Q: The target is a TPR-like protein from Glomeromycetes, possibly just one domain of it: MNYREKGNKAFVDKEFETARQEYTKGIEVTPEDPRLWSNRAQTFIKLEYPELAVVDAAYACSLLEPKIISGKYENADLALLCKSRWREAEALAKCNGFDLAASALERLFQIAYRRPVAGVDWNALECEKDRYLP

The starting nanobody, numbered sequentially along the chain, is: QVQLVESGGGLVQPGGRLRLSCAASGFTFSGAFMQWYRQSPGTERELVAAIRPRRGRTDYGDSVKGRFTISRDNAKTTVYLEMNSLKPEDTATYYCSANYKSDQYWGRGTQVTVSS

A: Every structure and outcome here is a computed prediction, with no binding measurements behind it.

Q: The first candidate changes the binder's Asn99 to Met, in CDR3. The asparagine hydrogen-bonds to the target's Val117 backbone and to Trp122, and also rests against that tryptophan. How does it fare?

A: It comes out behind the starting design in the prediction, and the binder can no longer be placed reliably. Methionine lacks the amide that makes those hydrogen bonds, which probably explains the loss.

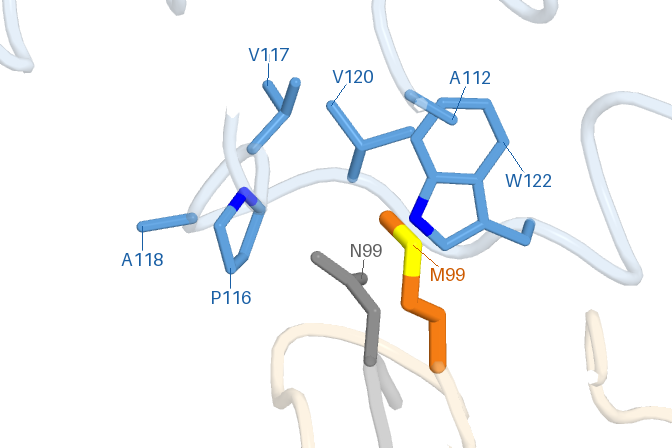
Asn99 to Met near target Val117 and Trp122, with the old side chain gray, the new one orange and target residues blue. Dashes in these pictures mark polar contacts in a single prediction; the text counts only contacts that most of the models share.

Q: What about Arg55 to Leu in CDR2, where the arginine forms a salt bridge with the target's Asp130?

A: The prediction puts it about level with the start, which remains the current lead. Leucine only grazes Asp130, so this salt bridge seems dispensable in this design.

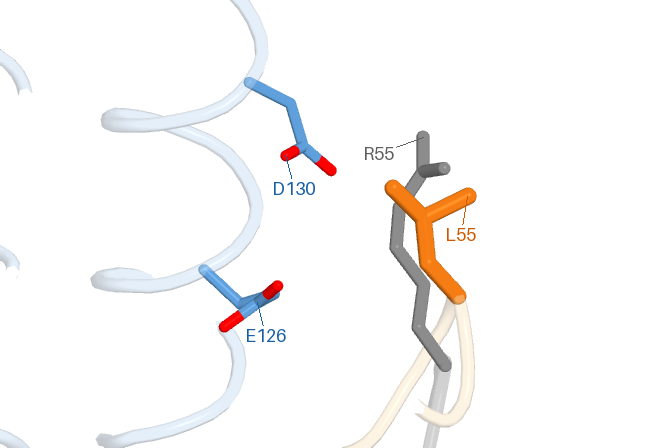
Arg55 to Leu beside target Glu126 and Asp130.

Q: Arg52, also in CDR2, pairs with the target's Glu106, lies against Phe109, hydrogen-bonds to Tyr113 and sits near the like-charged Lys129. What follows from Arg52 to Glu?

A: That candidate comes out behind, with no dependable binding position predicted. Reversing the charge likely turns attraction to Glu106 into repulsion, outweighing any benefit from Lys129.

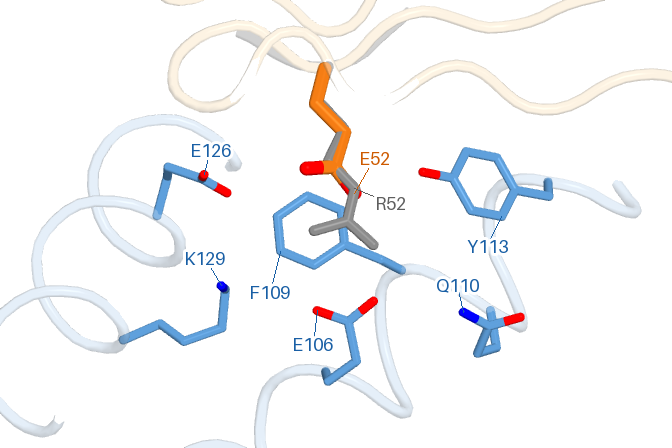
Arg52 to Glu, overlaid on the starting pose, near target Glu106, Phe109, Tyr113 and Lys129.

Q: Back at the asparagine that bonds to the target's Val117 and Trp122, how does Asn99 to Tyr do?

A: In the prediction it comes out behind, and the arrangement of the complex is uncertain. Tyrosine can hydrogen-bond, but its hydroxyl sits at the end of a bulky ring, probably too far out to replace the compact amide.

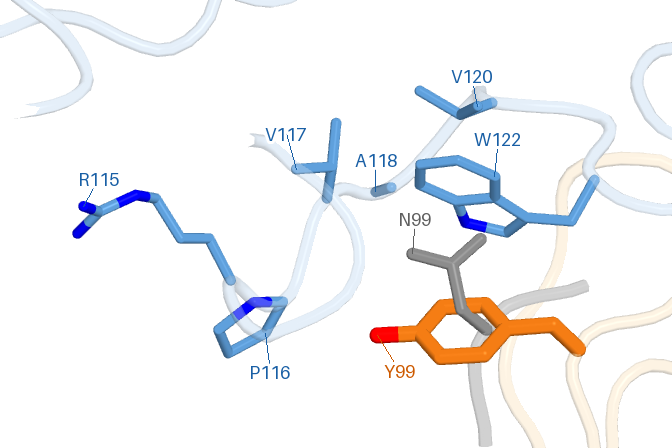
Asn99 to Tyr among target Pro116, Val117, Val120 and Trp122.

Q: The binder's Ala50, in CDR2, touches the target's Tyr113. What does Ala50 to Met do?

A: It comes out about even in the prediction and is not kept. Methionine reaches the target's Phe109 as well as Tyr113, and the binder shifts. Its Gly31 backbone now bonds to target Asn123, and its Phe33 meets Phe109 and Glu126. Meanwhile, binder Arg52 and Gln104 lose their hydrogen bonds to Tyr113 and Val117. The gains and losses appear to cancel.

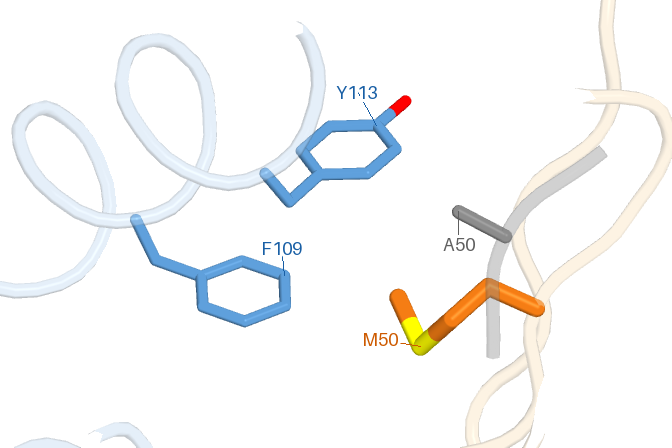
Ala50 to Met beside target Phe109 and Tyr113.

Q: And Ala50 to Gln, at that same contact with the target's Tyr113?

A: This one comes out behind, and the prediction offers no trustworthy placement. Glutamine is close to methionine in size, so the likelier problem is burying a polar amide against an aromatic surface.

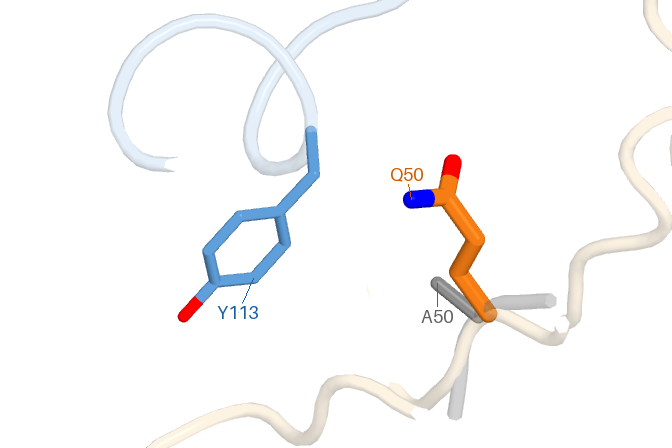
Ala50 to Gln beside target Tyr113.

Q: In CDR1, the binder's Gly31 just brushes the target's Asn123. What happens with Gly31 to Glu?

A: It comes out ahead in the prediction and becomes the current lead. The glutamate itself still only brushes Asn123, and the contacts change elsewhere. Binder Phe33 reaches target Phe109, Gln35 bonds to the Tyr113 backbone, and Arg54 trades its packing against Asn123 for Glu126. Binder Arg52 and Gln104 lose their hydrogen bonds to Tyr113 and Val117. Replacing a flexible glycine may steady the loop, but the contacts give no clear explanation.

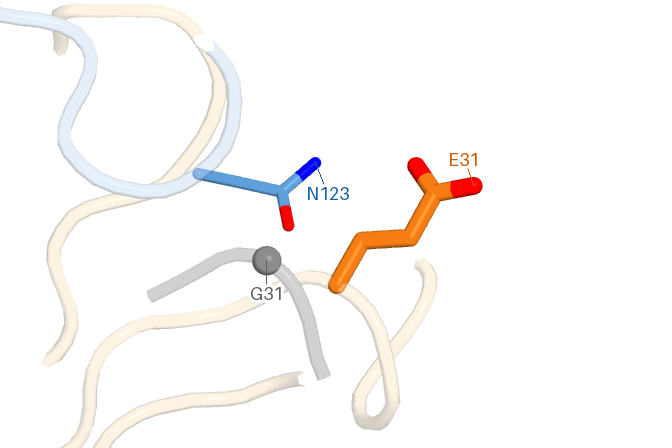
Gly31 to Glu near target Asn123.

Q: With Glu31 in place, what about Asp59 to Glu in CDR2? The aspartate lies against the target's Tyr113.

A: The prediction has it coming out far ahead, so it takes over as the current lead. Glutamate spans both Phe109 and Tyr113 of the target, and the binder's framework Tyr37 gains a hydrogen bond to the target's Arg114 backbone. Since the charge is unchanged, the extra methylene probably matters, letting the side chain cover more of the aromatic patch.

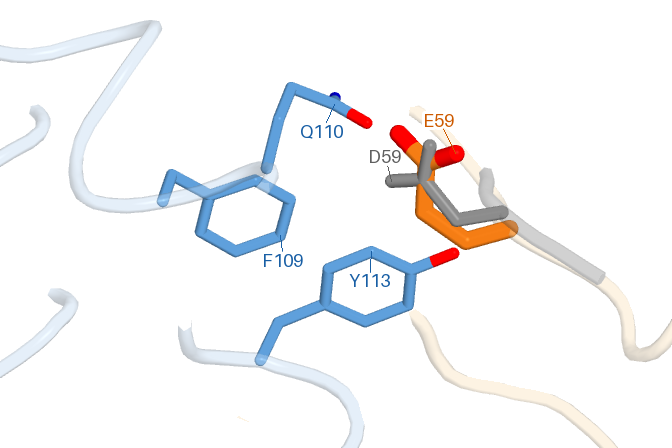
Asp59 to Glu beside target Phe109, Gln110 and Tyr113.

Q: In this lead, Asn99 bonds to the backbone of the target's Val120 and Trp122 and rests against the tryptophan. How does Asn99 to Ser compare?

A: It comes out behind in the prediction. Serine makes only glancing contact with target Val117 and Trp122. Other contacts rearrange, and binder Gln35 and Tyr37 lose their bonds to the target's backbone. Serine is polar but probably too short. Together with methionine and tyrosine, it suggests that the site needs both asparagine's reach and its amide.

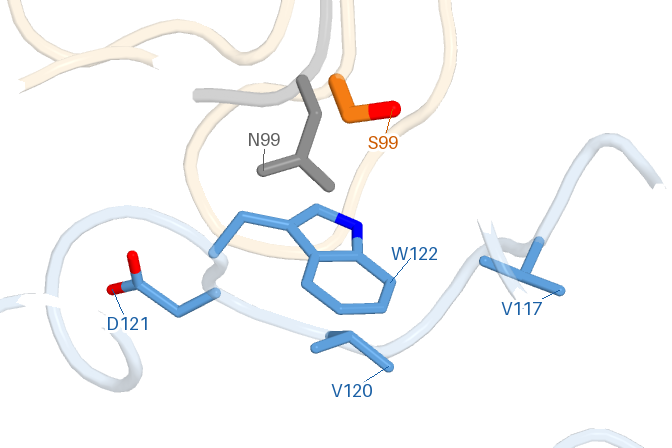
Asn99 to Ser near target Val117, Val120 and Trp122.

Q: The binder's Gln104, in CDR3, now only skims the target's Pro116 and Val117. What comes of Gln104 to Val?

A: The predicted standing is about the same, and the edit is not carried forward. Valine skims target Pro116 and Ala118. Binder Gln35, Tyr37 and Asn99 lose hydrogen bonds to the backbone of target Tyr113, Arg114 and Trp122, respectively, which cautions against leaning too hard on any single modelled bond.

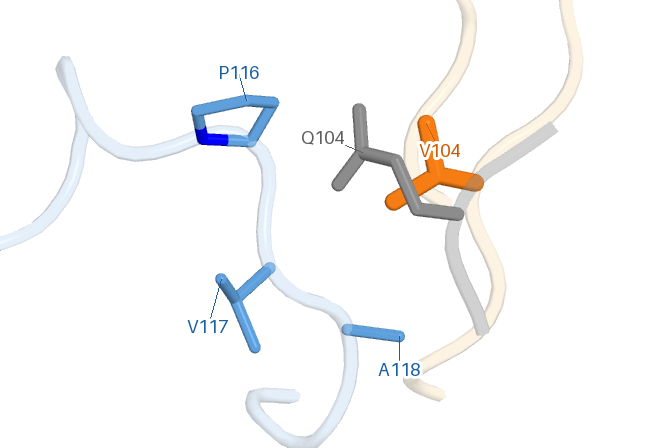
Gln104 to Val near target Pro116, Val117 and Ala118.

Q: What about Glu31 to Asp, shortening the side chain that lightly touches the target's Asn123?

A: It comes out level in the prediction, so Glu31 stays. Aspartate touches Asn123 just as lightly. The earlier gain may therefore come from the negative charge or from removing glycine, and these candidates cannot separate the two.

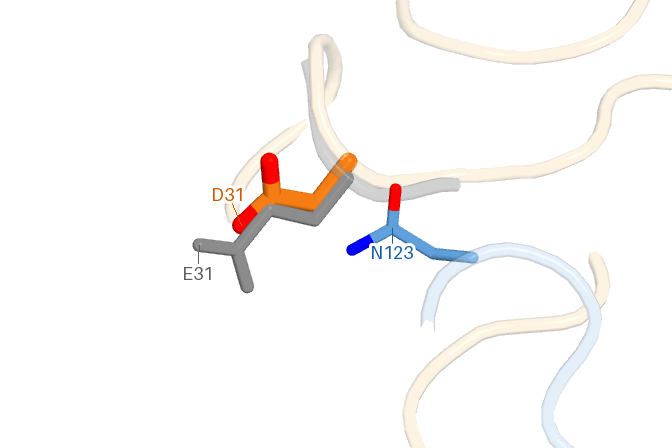
Glu31 to Asp near target Asn123.

Q: Arg52 now forms salt bridges with the target's Glu106 and Glu126, still against Phe109 and near Lys129. How does Arg52 to Lys fare?

A: Lysine comes out behind in the prediction, although it keeps both salt bridges and the Phe109 contact and also leans on Glu126. Binder Tyr37 loses its bond to target Arg114, and binder Arg54 its contact with Glu126. Charge alone seems insufficient. Arginine's broad, flat guanidinium may span the acids and lie against the ring more effectively.

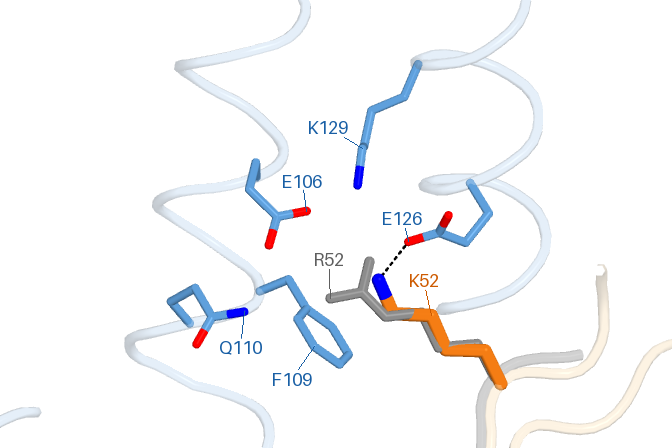
Arg52 to Lys among target Glu106, Phe109, Glu126 and Lys129.

Q: Its neighbor in CDR2, Pro53, rests against the target's Asn123. What does Pro53 to Ser do?

A: This candidate comes out ahead in the prediction and is the new current lead. Serine keeps the contact and adds a hydrogen bond to Asn123. Proline has no hydrogen-bond donor, so a small polar residue is probably a better partner for that amide.

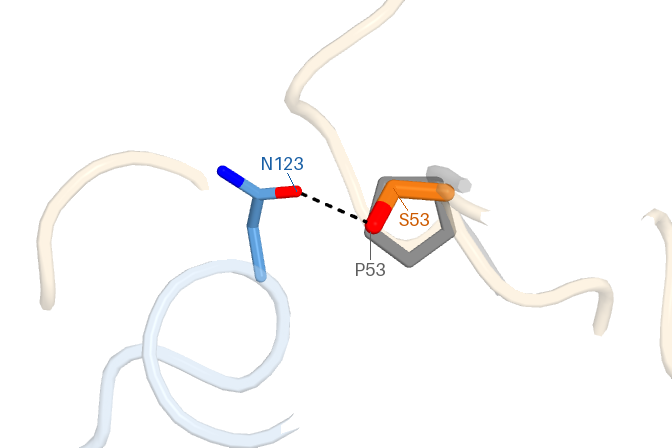
Pro53 to Ser beside target Asn123.

Q: In CDR3, Ser102 sits against the target's Gly119, and their backbones hydrogen-bond. What about Ser102 to Arg?

A: The prediction shows essentially no change, and serine is retained. Arginine preserves both interactions and adds a hydrogen bond to the Gly119 backbone. The main-chain pairing probably does the work here, leaving the side chain fairly free to vary.

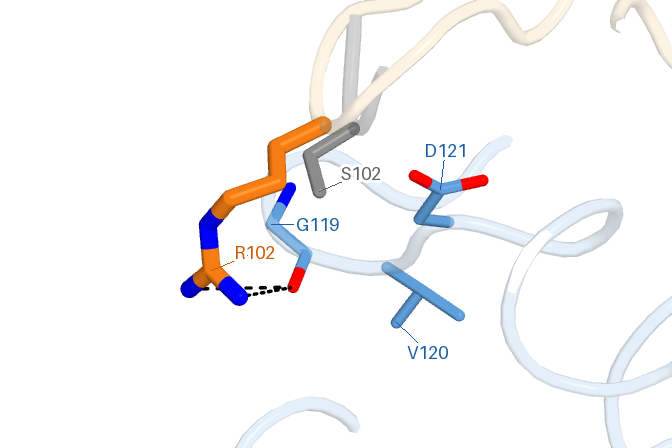
Ser102 to Arg near target Gly119, Val120 and Asp121.

Q: Arg52 bridges the target's Glu106 and Glu126 and lies against Phe109 and Glu126. How does Arg52 to Asn compare?

A: It comes out behind the current lead in the prediction. Asparagine hardly reaches Glu126. Binder Arg57 picks up target Phe109 and Glu126, and binder Asp62 pairs with Arg114, but binder Phe33 and Ser53 lose their packing against Tyr113 and Asn123. A short, neutral side chain apparently cannot fill arginine's role, even with a neighbor stepping in.

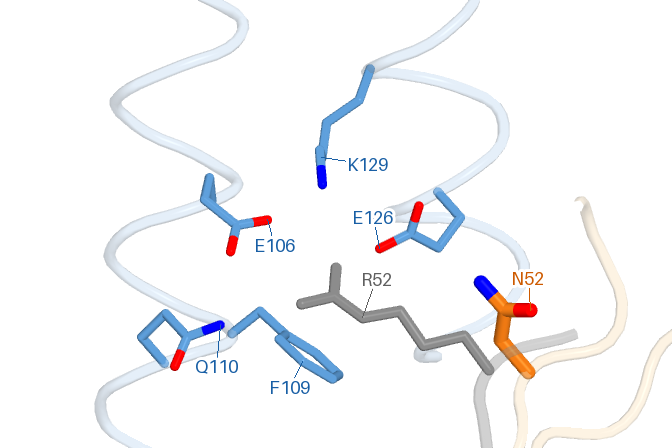
Arg52 to Asn among target Glu106, Phe109, Glu126 and Lys129.

Q: Phe33, in CDR1, nestles against the target's Phe109, Tyr113 and Trp122. What happens with Phe33 to Leu?

A: The two come out about even in the prediction, and Phe33 stays. Leucine keeps Phe109 and Trp122, while binder Ala50 takes up contact with Tyr113. Binder Glu59 bonds to target Gln110 but approaches the like-charged Glu106, and binder Tyr37 loses its bond to Arg114. Hydrophobic bulk seems to matter more here than aromaticity.

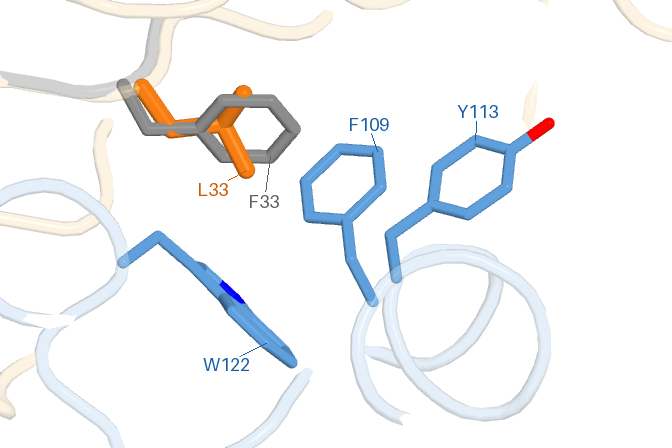
Phe33 to Leu among target Phe109, Tyr113 and Trp122.

Q: And Arg55 to Met, at the salt bridge with the target's Asp130?

A: In the prediction, it comes out behind. Methionine finds no lasting contact with the target, and binder Phe33 loses its contact with Tyr113. Losing the salt bridge cannot be the whole explanation, since leucine was tolerated in the starting design. The bridge may matter more in the current lead, or the two side chains may affect the loop differently.

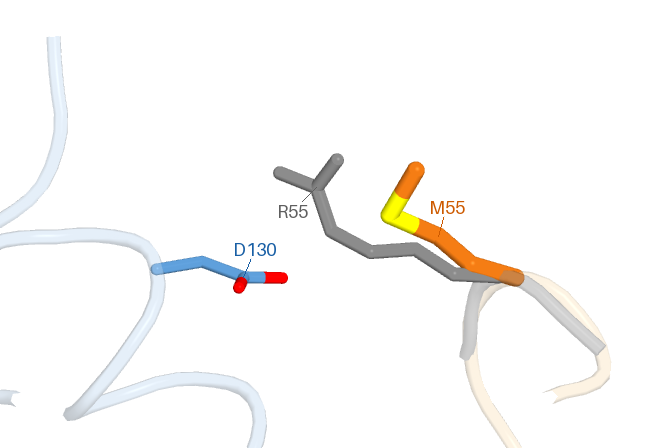
Arg55 to Met near target Asp130.

Q: Which design is best overall?

A: The one combining Gly31 to Glu, Asp59 to Glu and Pro53 to Ser. It comes out far ahead of the start in the prediction, with a confidently modelled interface. Its sequence is: QVQLVESGGGLVQPGGRLRLSCAASGFTFSEAFMQWYRQSPGTERELVAAIRSRRGRTEYGDSVKGRFTISRDNAKTTVYLEMNSLKPEDTATYYCSANYKSDQYWGRGTQVTVSS

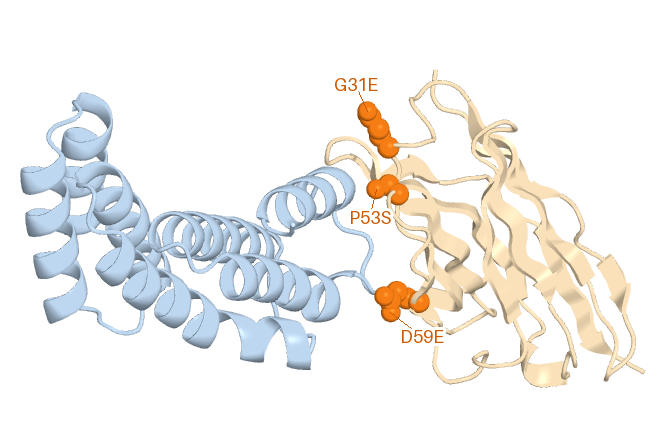
The whole final complex, with the target pale blue, the binder pale orange and the side chains that differ from the start as orange spheres.

Q: What does this target want from a binder?

A: The predictions favor covering its aromatic Phe109, Tyr113 and Trp122, with a large hydrophobic side chain at binder position 33 and glutamate's reach at 59. They favor arginine at 52 for the target's Glu106 and Glu126, supported by binder Arg57 at Glu106 and by Arg54 and Arg55 at Asp130. Near the target's Asn123, they prefer serine at 53 and an acidic residue over glycine at 31.

Along the target's loop, the favored arrangement has binder Asn99 and the main chain at 102 hydrogen-bonding to exposed backbone, while framework Tyr37 and Trp106 flank Pro116. The side chains at 102 and 104 appear to have some freedom.

The edits to avoid, by these predictions, are replacing Asn99 with something longer or shorter, replacing Arg52 even with lysine, and putting glutamine at 50 or methionine at 55.